User: The target is a bacterial mRNA interferase, an enzyme that cuts messenger RNA, and the binder is a nanobody.

Target sequence: MVTRGDIYLADLSPVRGHEQGGLRPVLVIQNDVGNEHSSTTIVAAITSRTKRRMPVHVTVSAEESGLPRDSIILLEQIRTIDKERLVKKLGRLAKERMEEVNRALQRSLDLP

Starting nanobody: EVQLVESGGGLVQAGGSLRLSCVASGIDIKYDIMAWYRQPPGNERDWVATILRDEGYEADSVKGRFTVSRDNAKNTLYLQMNSLEPEDTATYYCWDEYEDIWGQGTLVTVSS

Predicted starting complex, target first:
């Protein structure tokens, strides 16, 4: 079962125009009632490309994420995908990291 | 300078095989997420395969026929292409996620 806080390798193909497709790491951020009852989920992109820290980014270690390198979760890059696009579970964030994710989401979406 | 250089493309008859190589310089690819993409003539670039750690993942359109792998000692990413079909005709590009760089591409033409 897909749950909030899971990190997956997701198939984001096909895409349109200049969007980046292919297999990409993502963090599941949809609540678990939605994850249980919907064919879709909501994910945030993960990248190892940048080292800079921003209020809407959360750093995660390679060990915690299951990725080859320390990475950054981009809470400004969220999208809805079909759950069948989730190819392989790579890891799961600890509660403390998810609290950072929650705060970054609030900032990204201008929520109290 | 970080560079990716693809080679191994060419003209092959349907049913044939080719192995593409992507030699990296200026970086150590051992821990990178890397991928192959292809651009058919007159079309947009499509994802073909991704390697994460030692596990390869191939797009459904090529699964069972193409295999991505890498040789860390040679700093080289490979794409083994078997049972080639005319629709596999494209320029094939190597991509490194960490550096967000592309090679210049290698042309594969599959004749019927």
């Amino acid at each position: 079962m897909v749950t909030r806080g899971d990190i997956y390798l997701a198939d984001l193909s096909p895409v349109r125009g200049h969007e980046q497709g292919g297999l990409r790491p993502v963090l599941v951020i949809q609540n678990d009632v939605g994850n249980e009852h919907s064919s879709t989920t909501i994910v945030a992109a993960i990248t190892s490309r940048t080292k800079r820290r921003m209020p809407v980014h959360v750093t995660v270690s390679a060990e915690e994420s299951g990725l080859p390198r320390d990475s950054i979760i981009l809470l400004e890059q969220i999208r809805t995908i079909d759950k069948e696009r989730l190819v392989k579970k790579l890891g799961r964030l600890a509660k403390e990291r998810m609290e950072e994710v929650n705060r970054a989401l609030q900032r990204s979406l201008d929520l109290p | 300078e970080v560079q990716l250089v693809e080679s191994g493309g060419g003209l092959v008859q349907a049913g044939g095989s080719l192995r593409l190589s992507c030699v990296a310089s200026g970086i150590d690819i051992k821990y990178d997420i890397m991928a192959w993409y292809r651009q058919p003539p007159g079309n947009e670039r499509d994802w073909v395969a991704t390697i994460l750690r030692d596990e390869g993942y191939e797009a459904d359109s090529v699964k069972g026929r193409f295999t991505v792998s890498r040789d860390n000692a040679k700093n080289t990413l490979y794409l083994q292409m078997n049972s080639l079909e005319p629709e596999d005709t494209a320029t094939y590009y190597c991509w490194d996620e960490y550096e967000d760089i592309w090679g210049q591409g290698t042309l594969v033409t599959v004749s019927s």

What does the site look like?

Expert: Target strands supply nonpolar L9, L23, P25, V87 and L90, along with positive R24 and K88. Target loops add S48, R49 and the stretch from G66 to R69. Both chains are numbered sequentially, without an antibody scheme. All structures and binding outcomes here are computed, not measured. Each design makes swaps in the parent, the best nanobody so far.

User: What does E97->N in CDR3 do?

Expert: It is predicted to be deleterious. Glutamate hydrogen bonds to target T47 and S48, including the S48 backbone, while the shorter, uncharged asparagine keeps only the bond to the S48 side chain. The salt bridge to target R49 also passes from binder D100 to E99. The starting design stays the parent.

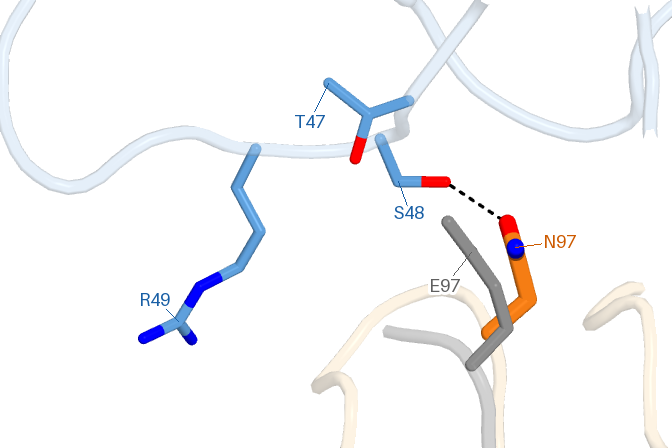
E97->N beside target T47, S48 and R49, with the old side chain gray, the new one orange and target residues blue. Here and below, any dashes link polar atoms that lie close in one sampled model; the text counts only contacts that most of the models share.

User: And T50->M/R53->S in CDR2?

Expert: This design is far less likely to bind, by the model. In the parent, T50 rests against target L23, and R53 hydrogen bonds to the target backbone at G66 and L67. Afterward, the nanobody cannot be placed reliably. Crowding by methionine or loss of arginine's bonds could be responsible.

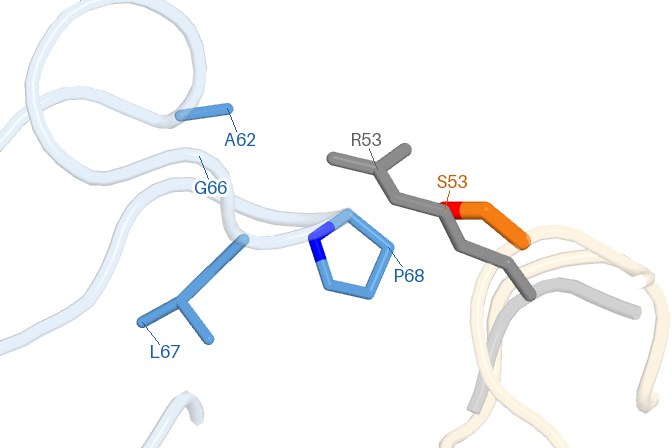
R53->S near target G66, L67 and P68.

User: How about I33->V in CDR1?

Expert: The prediction is strongly deleterious. Isoleucine lies against target P25 and P68, and with valine no dependable binding arrangement emerges. The shorter side chain may fail to fill the space beside those prolines.

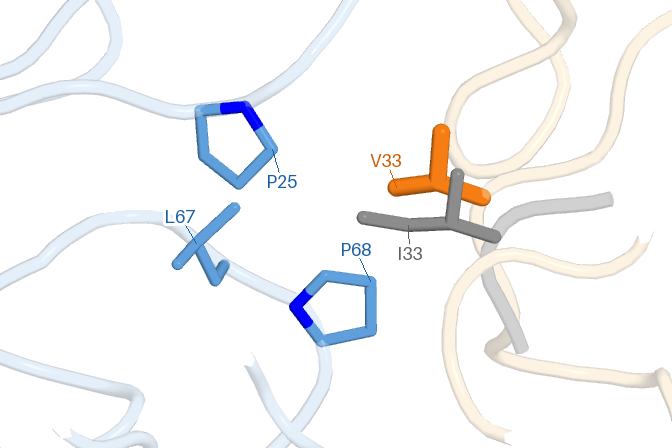
I33->V with target P25, L67 and P68.

User: What happens with D100->E in CDR3?

Expert: It is predicted to be beneficial, and this design becomes the parent. Aspartate's salt bridge to target R49 disappears, and glutamate only grazes target R24 and R49. The nanobody shifts, its framework Y37 gaining a hydrogen bond to target D11 and its I33 trading target P25 for L9, while some other packing is lost. The gain may come from this repositioning.

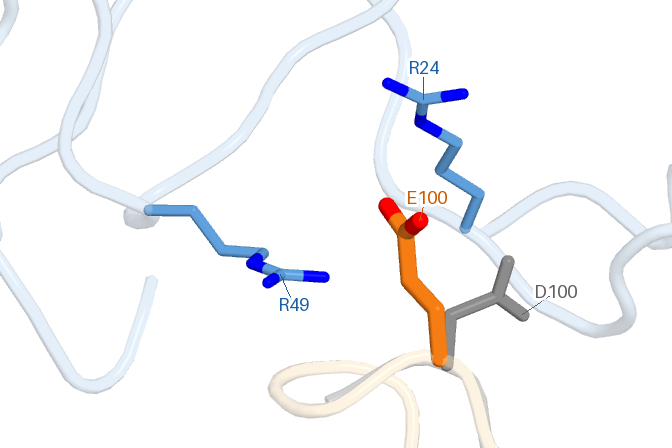
D100->E near target R24 and R49, with the old binder overlaid on the new pose.

User: What about Y31->R in CDR1?

Expert: The swap is predicted to be neutral, so the parent stays. Tyrosine skims target P68 and R69, whereas arginine presses against R69, bringing like charges together. That repulsion may offset the added contact and a new salt bridge from binder E100 to target R24.

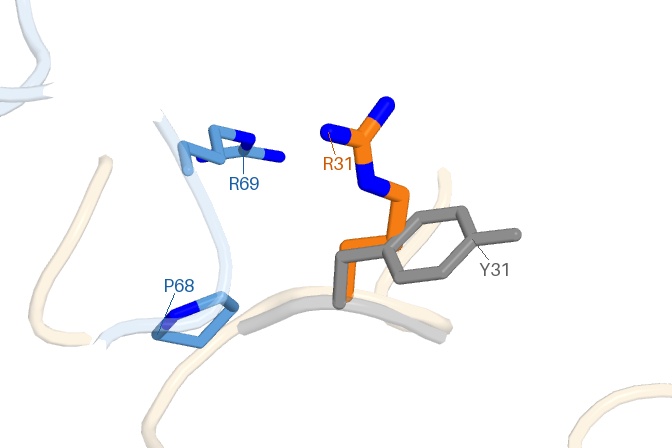
Y31->R beside target P68 and R69.

User: And Y31->D/Y57->W, across CDR1 and CDR2?

Expert: By the model, this design is more likely to bind, and both swaps carry forward. Binder position 31 remains at the fringe. Where Y57 leans only on target K88, tryptophan spreads over target L9, L23, V87 and K88. Its larger ring plausibly suits this mostly nonpolar patch, though neither swap is tested alone.

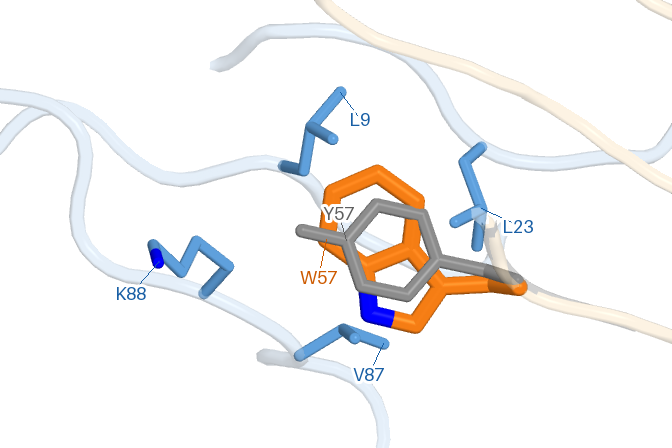
Y57->W with target L9, L23, V87 and K88, the old binder overlaid on the new pose.

User: How does D31->L/T50->N fare?

Expert: It comes out neutral in the prediction and is not kept. Leucine contacts target R69 and hydrogen bonds to it through its own backbone, while asparagine sits against target L23 as threonine does. Binder W57 loses target L9, so gains and losses may cancel.

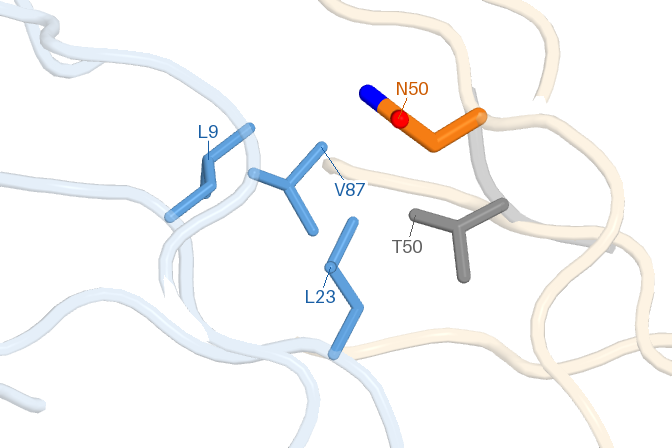
T50->N near target L9, L23 and V87.

User: What does D31->E do?

Expert: The model makes it far less likely to bind. Both acids hardly reach the target. Binder E99 loses its salt bridge and backbone hydrogen bond to target R49, while binder E100 gains a bridge there. These changes do not readily explain so large a drop.

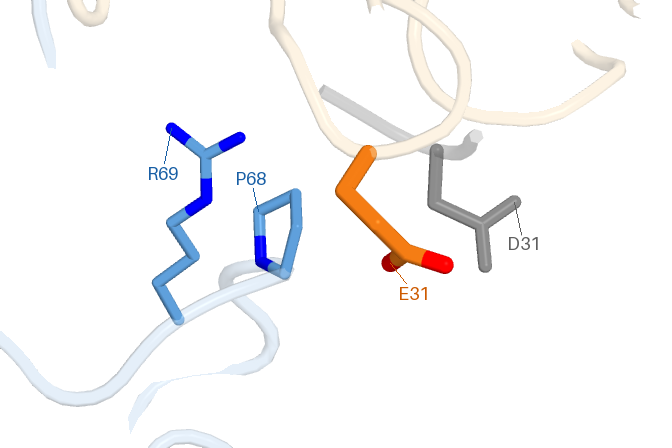
D31->E beside target P68 and R69.

User: And E97->S?

Expert: It is predicted to be strongly deleterious. The parent's glutamate hydrogen bonds to the side chain and backbone of target S48. Serine is probably too short to do the same, and the modelled complex is too uncertain to read contacts from.

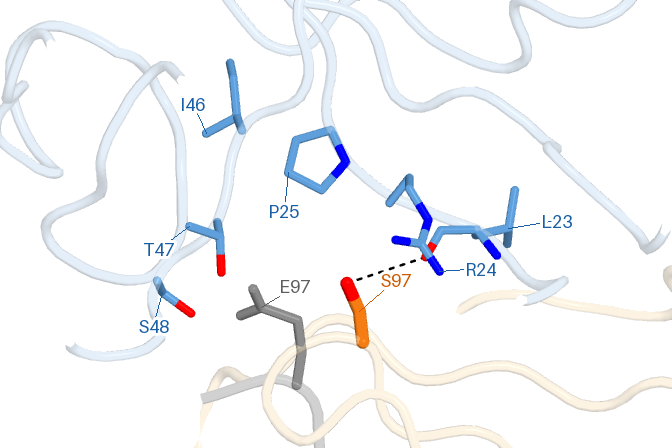
E97->S with target R24, I46, T47 and S48.

User: What about I33->L/W95->F, in CDR1 and CDR3?

Expert: This design is about as likely to bind as the parent, by the model, and is not kept. Binder position 33 moves from target P25 to L9, and phenylalanine loses tryptophan's contact with target R24. A new salt bridge from binder E97 to that arginine may compensate.

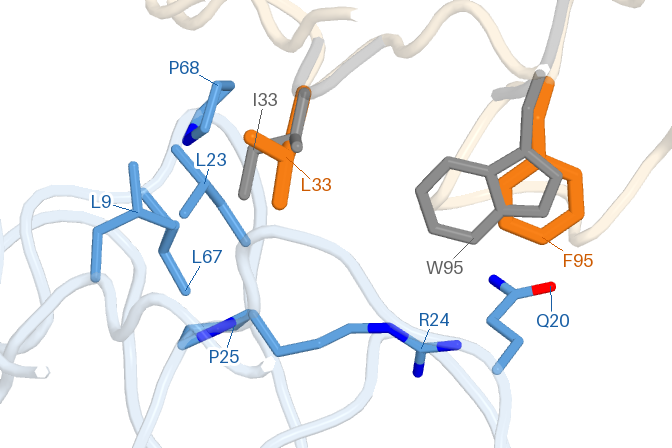
I33->L/W95->F among target L9, R24, P25 and P68.

User: How about W95->S/E97->D in CDR3?

Expert: Together they are predicted to be deleterious. Serine gives up the packing against target R24, and aspartate forms a salt bridge with R24 in place of glutamate's bonds to target S48. Binder E99 also leaves target R49 for R69. Losing hold of the S48 and R49 loop may be the cost, but the swaps cannot be separated.

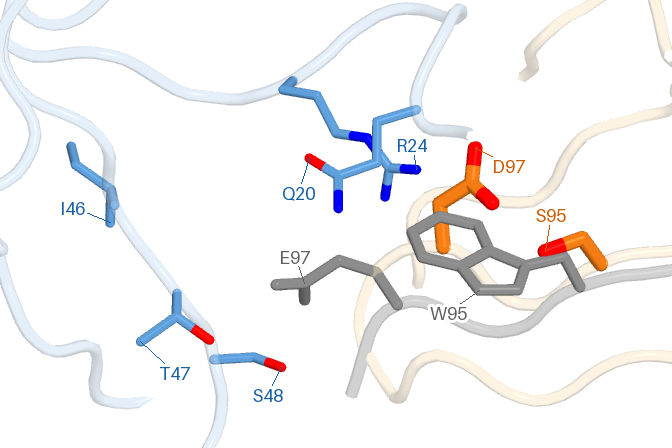
W95->S/E97->D near target R24, T47 and S48.

User: What happens with E97->L?

Expert: Binding becomes far less likely, by the model, with no trustworthy placement of the nanobody. Leucine's side chain cannot replace the hydrogen bonds to target S48. Alongside the other swaps here, this suggests that both glutamate's reach and its carboxylate matter.

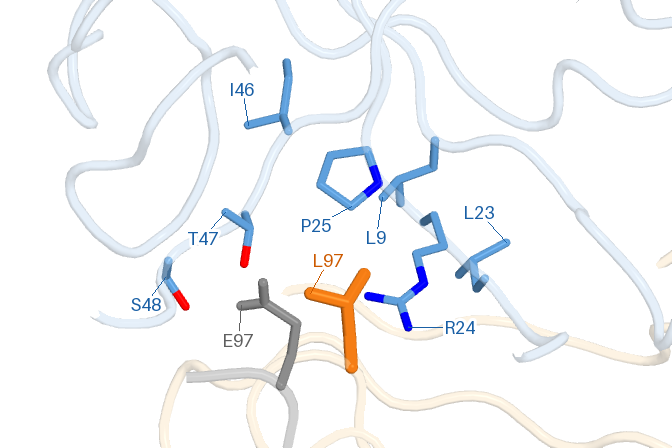
E97->L with target R24, P25, T47 and S48.

User: And D28->T/W57->Y, in CDR1 and CDR2?

Expert: The pair is predicted to be deleterious. Binder position 28 loses its backbone hydrogen bond to target R69, and tyrosine keeps target V87 and K88 but lets go of L9 and L23. This fits a preference for the larger ring, although either swap could contribute.

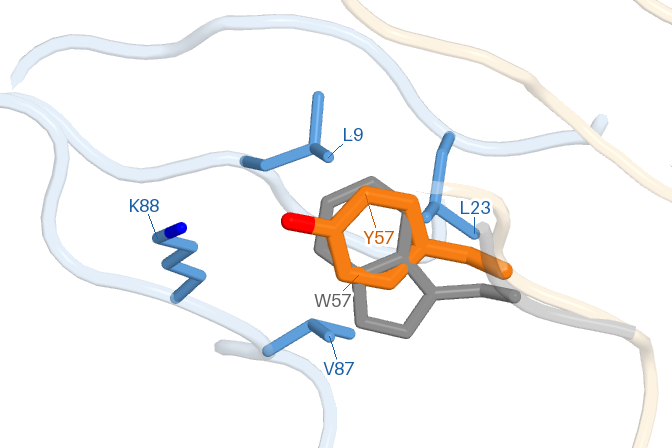
W57->Y beside target L9, L23, V87 and K88.

User: What does Y98->I in CDR3 do?

Expert: It leaves the nanobody less likely to bind, by the model. Tyrosine lies against both target S48 and R69, but isoleucine reaches only R69. The long aromatic side chain seems better shaped to span these loops.

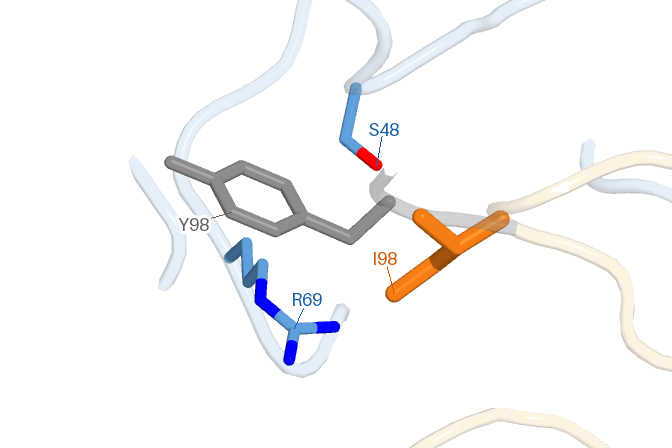
Y98->I with target S48 and R69.

User: How does E100->D fare?

Expert: This reversal is predicted to be neutral, and the parent keeps E100. Here glutamate hydrogen bonds to target T47 and rests against R49, while aspartate merely brushes target Q20 and K51. Binder Y37 gains contact with Q20. Glutamate's earlier advantage may therefore depend on the surrounding sequence and pose.

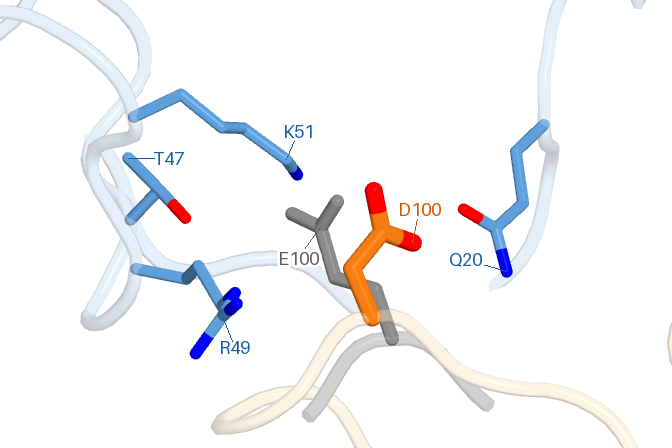
E100->D near target Q20, T47, R49 and K51.

User: What about D32->N in CDR1?

Expert: The model finds it neither more nor less likely to bind, so D32 stays. A salt bridge to target R69 becomes a hydrogen bond, suggesting that an uncharged polar partner is enough.

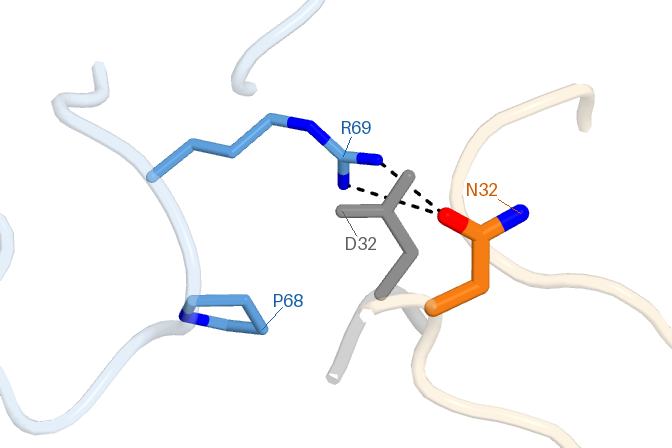
D32->N beside target P68 and R69.

User: And R53->H in CDR2?

Expert: It is predicted to be strongly deleterious. Arginine hydrogen bonds to the backbone of target G66, whereas histidine makes no lasting contact, probably because it lacks the reach.

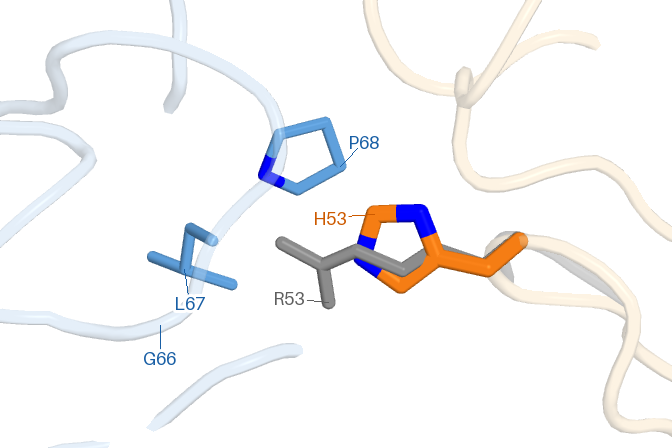
R53->H with target G66, L67 and P68.

User: Which design is best overall?

Expert: The one carrying Y31->D/Y57->W/D100->E. By the model, it is far more likely to bind than the start, with moderate confidence in its predicted interface.

Its sequence: EVQLVESGGGLVQAGGSLRLSCVASGIDIKDDIMAWYRQPPGNERDWVATILRDEGWEADSVKGRFTVSRDNAKNTLYLQMNSLEPEDTATYYCWDEYEEIWGQGTLVTVSS

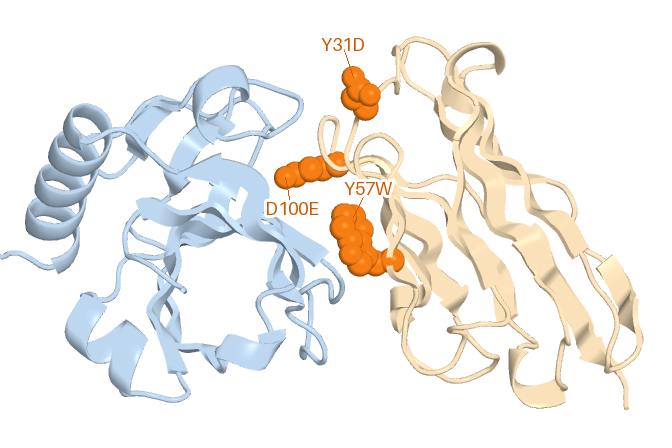
The whole final complex, with the target pale blue, the binder pale orange and the side chains changed by Y31->D/Y57->W/D100->E as orange spheres.

User: What does this target want from a binder?

Expert: The predictions favor long polar side chains that reach the target's loops, most clearly binder E97 at target S48 and binder R53 at the backbone of target G66. They also favor broad packing, with binder Y98 spanning target S48 and R69, I33 against target P25, and probably W57 over target L9, L23, V87 and K88.

Binder D32, E55 and E99 pair with target R69, K88 and R49 respectively, although asparagine serves about as well at 32, and the other two are never swapped. Binder position 100 accepts either acid in the final design.

The predictions argue against shorter or nonpolar replacements for binder E97, histidine at 53, valine at 33 and isoleucine at 98. Binder position 31 tolerates varied side chains, but glutamate is disfavored there despite making so little contact.